Scientist: The target is an immunity protein Imm33 domain-containing protein from Cobetia: MVLSELQIAMCEKHDAEYKPCMLSEIAGVAIDTVGLQPIQGVRLEGVKGETGWYLWAGDYSDTDDFFKPVHLEHIDKFFPEVKSYLGLGAGYKFIIDDEGYEDVWYEGCS

The starting antibody Fv, numbered sequentially along each chain, is: VH: EVQLVESGGNLVQPGGSLRLSCEVSGFTGGPFFSSWVRQAPGQGLEWLSIISKLGGTDYAESVKDRFTISRPDSKNTLYLQMNSLRAEDTGTYFCARSLLPGGPLFVVWGQGTTVTVSS VL: DIQMTQSPSSLSASVGDRVTITCQASQDDDSNLNWYQQKPGKAPKLLIYGAKNRHTGVSSKFSGSGSGTHFTLTISSLQPEDIATYYCQQEYYLEGSFGGGTKVEIK

The two are predicted to dock like this:
């Protein structure tokens, strides 16, 4: 399986430039939400060493410890379902569930 | 709504140190960045530093190795530690925060705190 | 790194005039180009993000345009409350992210 081809196809589907992540970079992952639905992601501009991705399932929480730093190479332990979306650039969001629902959009407009 | 209030600006001698604070209140509703921006008297804005929700940081070259941005343990307080201060560090220091994922980084600004570096 | 060149550095115009401020980036990138208003003694305030999108609550007299390396902010009818310095800003690099500012005054 060629993950980069899946990510490029996702970007083309949404008219987005391909912005790949490095496996050594860090994403924010709400580890305690694994197993809940739906799975959600948002991408901010990253600082050095960070992808800018923040990933969770179920309800969002504004607590300071909701997201844990996770090296992207370990994402399969938590949210394997999100990998094809991770090439979307800063400003993109997605929601997916285990029944085939998918919504992807650019957040930065009203 | 999110509000930011800076404090800790003071008169300090060259070579000295100072720590600025930014108290954050309100609900953001999503992941965000926080930043420090300064403005020398009569001059433009200069983006100094940024910190992510995960603690990743970056700095402008003019302050790299002298300034440190931090947001320690579950506090709603952002800090800027300034060491080896120089006359050109004189100015008003603003904290700022993003409110939208992938959107503009400086949606909410504090009122600023003034730092004067003078012998 | 990106250099943001903003012009003019200052201008004076009459009440009711249409005012245009320009910002030139040294290279094209895919980050947001934003515009801020700063009144004397106050913090900056976001006006326009993503080159052309007005922030919530910003008057429709402000409009942004441009893409690539050339951007403009237009004030359709200048009023006394619009006396301020206006800054463009590119979010891709910290160094040189803000333009030098345009001070707008009324004759």
């Amino acid at each position: 399986m060629v993950l980069s081809e899946l990510q490029i196809a996702m970007c083309e589907k949404h008219d987005a430039e391909y912005k790949p992540c490095m496996l050594s970079e860090i994403a924010g992952v709400a580890i305690d939400t694994v197993g809940l639905q739906p799975i959600q992601g948002v991408r901010l501009e990253g600082v050095k060493g960070e992808t800018g991705w923040y990933l969770w399932a179920g309800d969002y929480s504004d607590t300071d410890d909701f997201f844990k730093p996770v090296h992207l190479e370990h994402i399969d332990k938590f949210f394997p379902e999100v990998k094809s979306y991770l090439g979307l650039g800063a400003g993109y969001k997605f929601i997916i569930d285990d029944e085939g629902y998918e919504d992807v959009w650019y957040e930065g407009c009203s | 709504e999110v509000q930011l209030v800076e404090s800790g600006g003071n008169l300090v001698q060259p070579g000295g140190s100072l720590r600025l604070s930014c108290e954050v209140s309100g609900f953001t509703g999503g992941p965000f960045f926080s930043s420090w921006v300064r403005q020398a008297p009569g001059q433009g804005l200069e983006w100094l530093s940024i910190i992510s929700k995960l603690g990743g940081t970056d700095y402008a070259e003019s302050v790299k190795d002298r300034f440190t941005i931090s947001r320690p343990d579950s506090k709603n307080t952002l800090y800027l530690q300034m060491n080896s201060l120089r006359a050109e560090d004189t100015g008003t220091y603003f904290c700022a925060r993003s409110l939208l994922p992938g959107g503009p980084l400086f949606v909410v600004w504090g009122q600023g705190t003034t730092v004067t570096v003078s012998s | 790194d990106i250099q943001m060149t903003q012009s003019p550095s200052s201008l004076s115009a009459s009440v009711g005039d249409r005012v245009t401020i320009t910002c030139q980036a040294s290279q094209d990138d895919d980050s947001n180009l934003n515009w801020y208003q700063q009144k004397p003694g106050k913090a900056p305030k976001l006006l326009i993000y993503g080159a052309k999108n007005r922030h919530t609550g910003v008057s429709s007299k402000f409009s942004g345009s441009g893409s690539g390396t050339h951007f403009t902010l237009t004030i359709s009818s200048l009023q006394p409350e619009d006396i301020a310095t206006y800054y463009c800003q590119q979010e891709y690099y910290l160094e040189g992210s803000f333009g030098g500012g345009t001070k707008v005054e009324i004759k």

Colleague: All the structures and outcomes here are computed predictions, untested by experiment.

Scientist: Would you keep heavy S52R or drop it?

Colleague: Drop it; predicted binding suffers badly. Heavy Ser52, in CDR-H2, hydrogen-bonds to target Glu50. Arginine might seem a natural partner for glutamate, but this design cannot be placed reliably on the target. The site probably has room only for a short side chain.

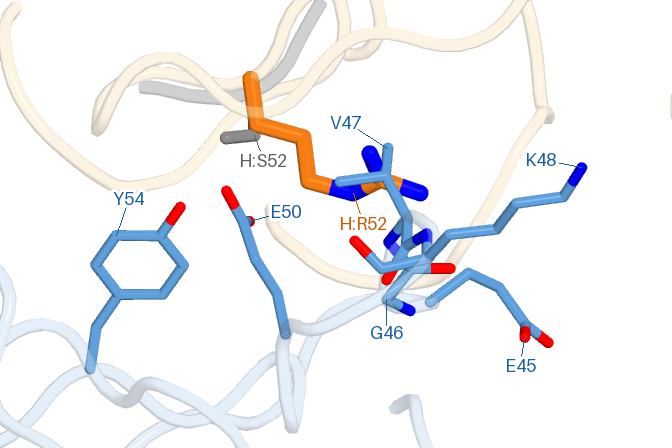
Heavy S52R is laid onto the earlier pose near target Val47 and Glu50, with the old side chain gray, the new one orange and target residues blue. Here and below, any dashes link polar atoms that lie close in one sampled model; the text goes by what most predictions agree on, which may be fewer bonds.

Scientist: Is heavy G29P predicted to improve on the starting design?

Colleague: Yes, and it becomes the current lead. In CDR-H1, glycine grazes target Tyr60 and Asp62, while proline grazes only Tyr60. Elsewhere, light Leu94 gains packing against target Glu45. Since proline adds no contact itself, it may help by restricting the loop's backbone.

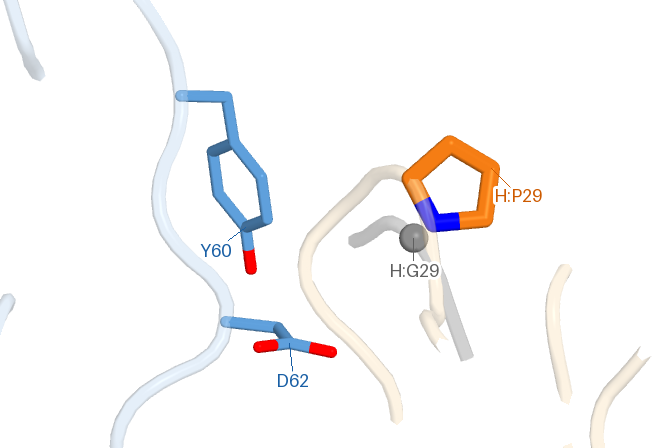
Heavy G29P is shown beside target Tyr60 and Asp62.

Scientist: Will the target be bound less tightly after heavy L54Y and G102E?

Colleague: Yes, far less tightly, by prediction. Heavy Leu54 nestles against target Ile26, Ala27, Gly28, Glu50 and Tyr54, and heavy Gly102 in CDR-H3 lies near target Glu45. No dependable pose emerges afterward. Tyrosine could overfill the leucine's site, or glutamate could repel target Glu45, but the effects are not separated.

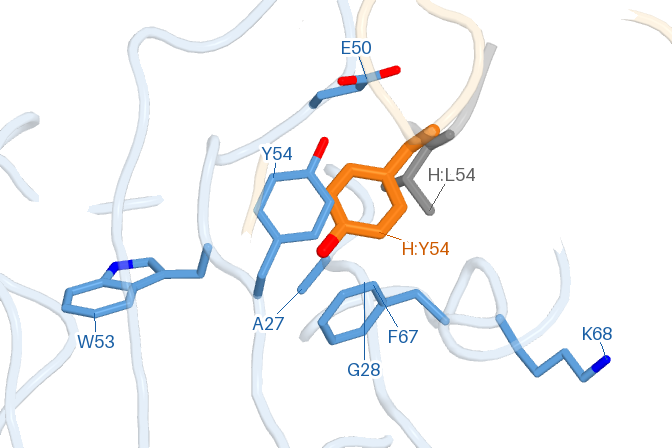
Heavy L54Y is laid onto the earlier pose near target Ala27, Gly28, Glu50 and Tyr54.

Scientist: Assess whether heavy G102N with light Y93D damages binding.

Colleague: It doesn't; predicted binding improves, and both changes join the current lead. Heavy Gly102 skims target Leu44, Glu45, Ala90 and Gly91, whereas asparagine skims Glu45 and Cys109. Light position 93, in CDR-L3, only brushes target Glu45 either way. The gain may be indirect: heavy Pro101 now makes a backbone hydrogen bond with target Glu45 and rests against target Glu107. Neither change can take sole credit.

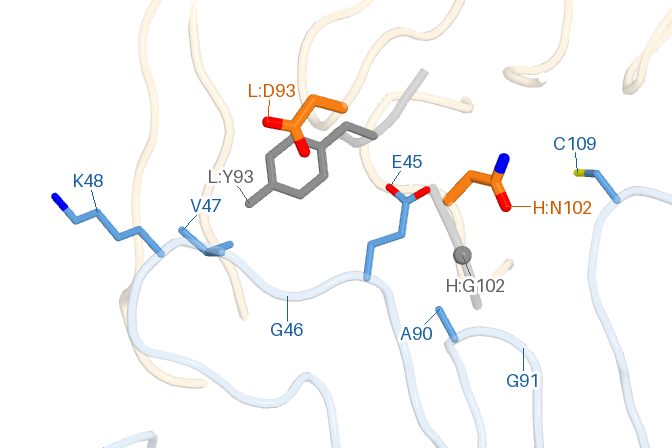
Heavy G102N and light Y93D are shown with target Glu45, Ala90, Gly91 and Cys109.

Scientist: Would you keep or drop heavy P31I with L100P?

Colleague: Drop them; modelled binding suffers. Heavy Pro31 fits against target Val42, Leu44, Tyr54 and Tyr60. Isoleucine keeps target Leu44 and Tyr54 and adds Phe67, while heavy Ser52 picks up target Val47. However, heavy Phe27 leaves target Tyr60, and CDR-H1 loses backbone hydrogen bonds to target Tyr60 and Asp62, suggesting that Pro31 shapes its loop. Heavy position 100 has no steady contact either way, though proline there could strain CDR-H3.

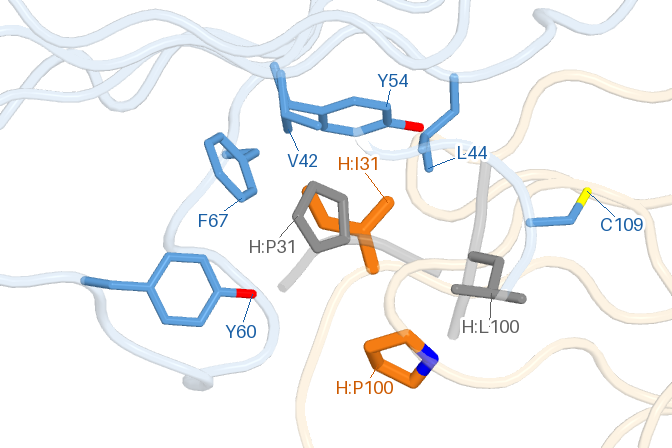
Heavy P31I and L100P are shown with target Val42, Leu44, Tyr54, Tyr60, Phe67 and Cys109.

Scientist: Are light N32F and R54L predicted to improve on the current lead?

Colleague: No, they are a large step backward. Light position 32, in CDR-L1, trades a glancing contact with target Cys109 for one with Tyr106. Light position 54, in CDR-L2, has no lasting contact before or after. Heavy Pro31 loses target Leu44 and heavy Pro101 loses target Glu107, but these shifts do not clearly explain so large a decline.

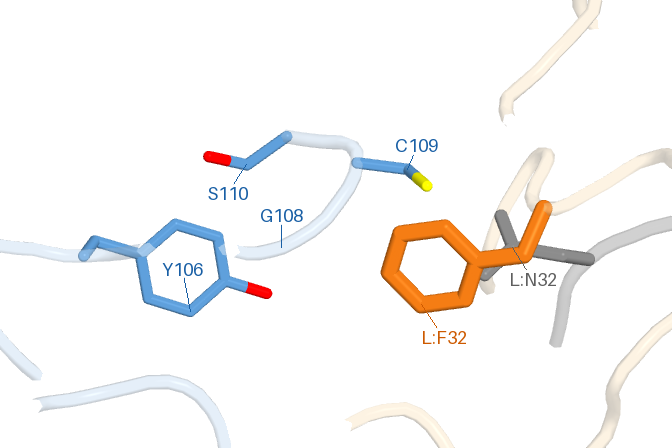
Light N32F is shown near target Tyr106 and Cys109.

Scientist: Will the target be held less tightly after heavy K53F?

Colleague: Yes, the prediction is for weaker binding. Both side chains lie against target Tyr54 and Phe67, and elsewhere heavy Pro101 loses target Glu107. The aromatic ring finds no new partner, and it removes a positive charge that may suit the nearby acidic target loop.

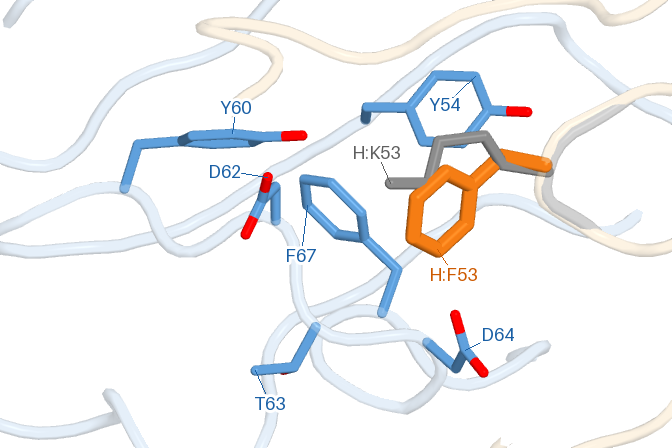
Heavy K53F is shown with target Tyr54, Asp62, Asp64 and Phe67.

Scientist: Assess whether heavy F32Y harms binding.

Colleague: It does; computed binding suffers. This CDR-H1 phenylalanine just reaches target Leu44, and tyrosine also brushes target Asp62. Heavy Lys53 even gains a salt bridge with that aspartate, so the contacts do not explain the result.

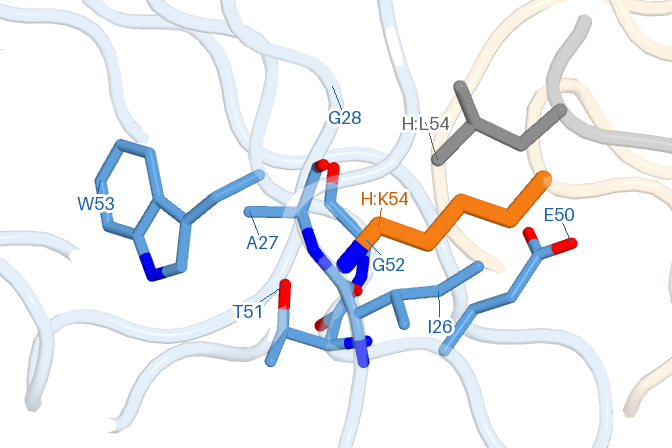
Heavy L54K is laid onto the earlier pose near target Ile26, Ala27, Gly28 and Glu50.

Scientist: Before heavy F32Y comes the design with heavy P31K and L54K, made from the same lead. Would you keep it or drop it?

Colleague: Drop it; predicted binding suffers greatly. Heavy Pro31 and Leu54 both cover largely nonpolar surfaces that share target Tyr54, and with two lysines there is no trustworthy pose. Burying charge there is probably costly, despite nearby target Glu50, though either change could be responsible. With heavy F32Y also dropped, the current lead stands.

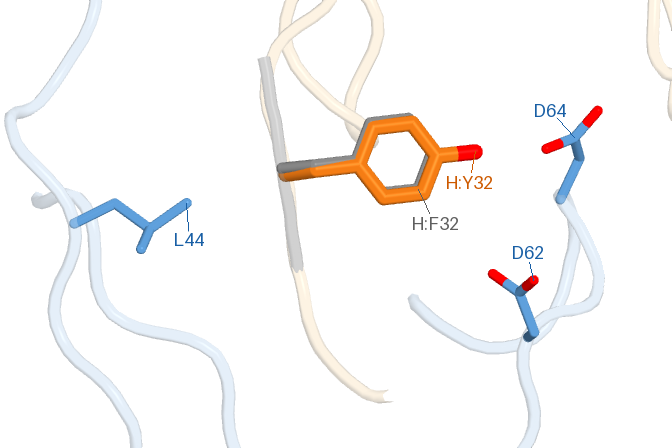
Heavy F32Y is shown with target Leu44, Asp62 and Asp64.

Scientist: Is heavy D58H with L100G expected to be an improvement?

Colleague: Yes, and this design becomes the current lead. Heavy position 58, in CDR-H2, makes no steady contact either way. Nor does heavy Leu100, but glycine lightly meets target Gly108. Heavy Lys53 gains a hydrogen bond to the target Asp62 backbone, heavy Leu99 pairs backbones with target Ser110, and heavy Pro101 reaches target Ala90. Heavy Pro31 and Pro101 give up target Leu44 and Glu107, respectively, so those contacts seem dispensable. Glycine may let CDR-H3 settle closer, though its effect is not isolated.

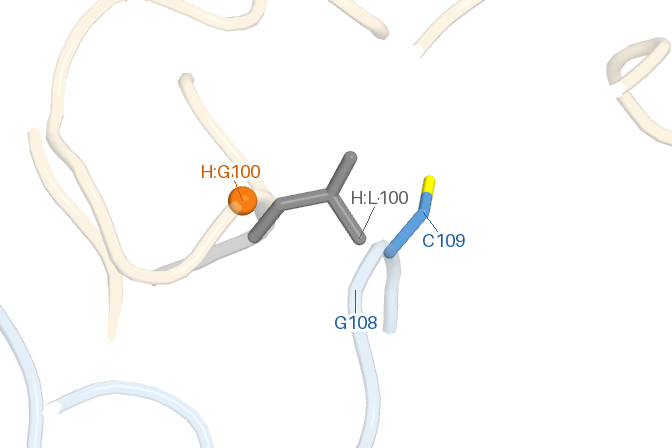
Heavy L100G is shown beside target Gly108 and Cys109.

Scientist: Will binding be looser after heavy G30L and P101T?

Colleague: Yes, it is predicted to be much looser. The backbone hydrogen bond from heavy position 30 moves from target Tyr60 to Asp64. Heavy Pro101 bonds to the target Glu45 backbone and sits against Ala90, Gly91 and Gly108, whereas threonine merely grazes target Val42, Leu44 and Tyr60. The hydrogen bonds from heavy Lys53 and Leu99 also vanish, suggesting that the antibody shifts.

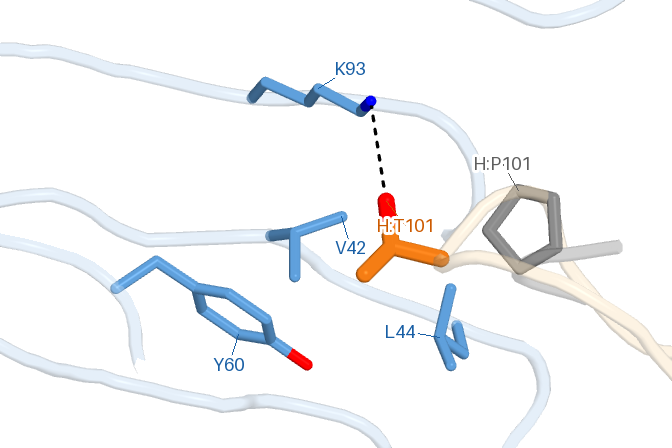
Heavy P101T is shown near target Val42, Leu44 and Tyr60, with the old binder laid onto the new pose.

Scientist: Assess whether heavy G55Y damages binding.

Colleague: It does; modelled binding suffers severely. Heavy Gly55 has only faint contact with target Glu50, yet tyrosine leaves the complex without a clear arrangement. This CDR-H2 turn may need glycine's small size or backbone freedom.

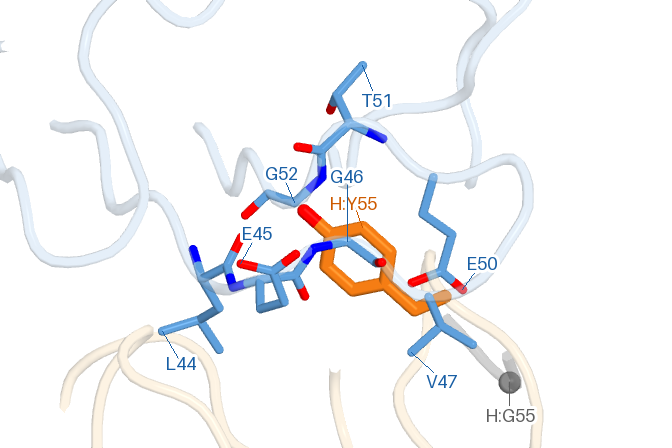
Heavy G55Y is laid onto the earlier pose near target Val47, Glu50 and Thr51.

Scientist: Would you keep or drop heavy F27H with T57V?

Colleague: Either way; predicted binding hardly shifts, so the current lead stays. Heavy Phe27 leans on target Tyr60 and Asp62. Histidine loses the tyrosine but adds a hydrogen bond to the aspartate, perhaps an even trade. Heavy position 57 skims target Val47 in both designs.

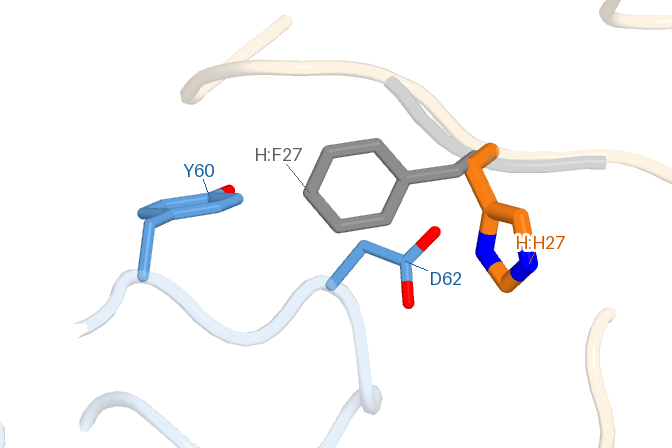
Heavy F27H is shown with target Tyr60 and Asp62.

Scientist: Is light L94P predicted to improve on the current lead?

Colleague: No, it is a big step backward. Light Leu94 rests against target Glu45 and Val47, while proline holds no steady contact. Heavy Pro31 regains target Leu44, but heavy Leu54 loses target Ile26, and the hydrogen bonds from heavy Lys53 and Leu99 go. The leucine may help brace the wider interface.

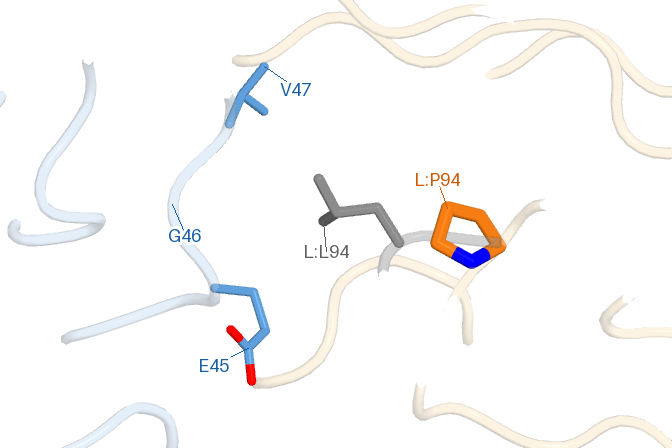
Light L94P is shown with target Glu45, Gly46 and Val47.

Scientist: Will the target be bound less tightly after heavy G30Y and L105W?

Colleague: Yes, far weaker binding is expected. Heavy Gly30 hydrogen-bonds through its backbone to target Tyr60, and heavy Leu105 in CDR-H3 contacts target Cys109. With both aromatic replacements, the antibody's placement is uncertain. Crowding at either site is plausible.

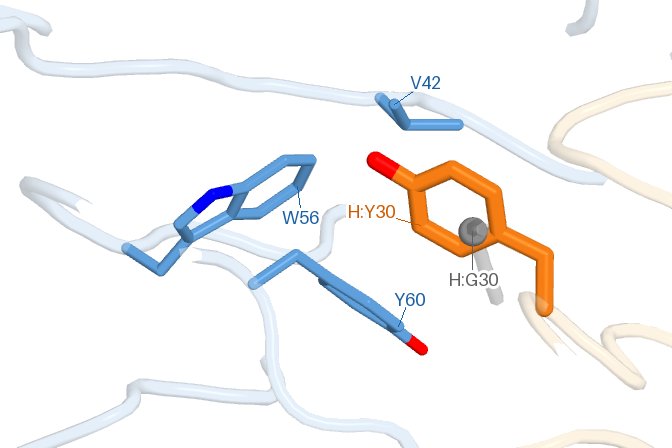
Heavy G30Y is laid onto the earlier pose near target Val42, Trp56 and Tyr60.

Scientist: Assess whether light Y49F with L94H hurts binding.

Colleague: It does; predicted binding falls sharply. Light Tyr49, a framework residue, lies against target Gly108 and Cys109, and phenylalanine keeps only Cys109. Light His94 retains the leucine's partners and hydrogen-bonds to the target Gly46 backbone, while heavy Asn76 gains a backbone hydrogen bond to target Asp64. Yet heavy Lys53 and Leu99 again lose their hydrogen bonds, which may outweigh those gains.

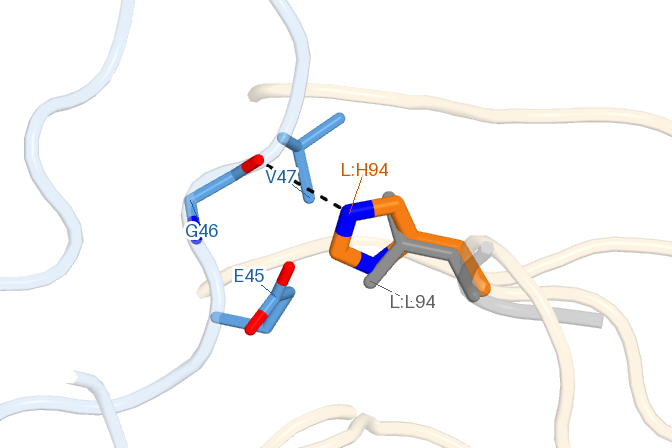
Light L94H is shown with target Glu45, Gly46 and Val47.

Scientist: Which design is best overall?

Colleague: The one carrying heavy G29P, D58H, L100G and G102N with light Y93D. It is predicted to bind far better than the start, with a confidently modelled interface: VH: EVQLVESGGNLVQPGGSLRLSCEVSGFTPGPFFSSWVRQAPGQGLEWLSIISKLGGTHYAESVKDRFTISRPDSKNTLYLQMNSLRAEDTGTYFCARSLGPNGPLFVVWGQGTTVTVSS VL: DIQMTQSPSSLSASVGDRVTITCQASQDDDSNLNWYQQKPGKAPKLLIYGAKNRHTGVSSKFSGSGSGTHFTLTISSLQPEDIATYYCQQEYDLEGSFGGGTKVEIK

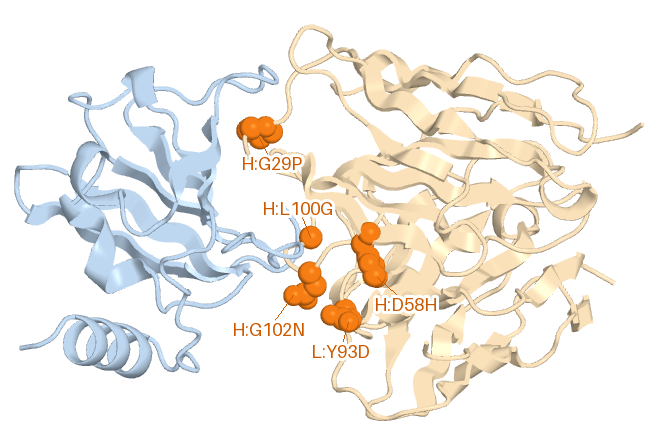
The whole final complex shows the target in pale blue, the binder in pale orange and the changed side chains as orange spheres.

Scientist: What does this target want from a binder?

Colleague: The predictions favor compact nonpolar side chains at heavy Pro31 and Leu54, around target Tyr54. They favor a short hydrogen-bonding residue at heavy 52 for target Glu50, and lysine at heavy 53, which both packs and bonds to the target Asp62 backbone. Heavy Thr28, Gly30, Leu99 and Pro101 supply backbone hydrogen bonds to target Asp62, Tyr60, Ser110 and Glu45, respectively. Light Leu94 covers target Glu45 and Val47, while light Tyr49 and heavy Leu105 meet target Cys109.

The favored changes all fall where direct contact is slight or absent, and may work by positioning their neighbors. The predictions argue against bulk at heavy 52 and 55 and proline at light 94. Less certainly, because those changes come in pairs, they disfavor enlarging heavy Gly30, replacing heavy Pro31 or Pro101, and putting charge or an aromatic ring at heavy 54.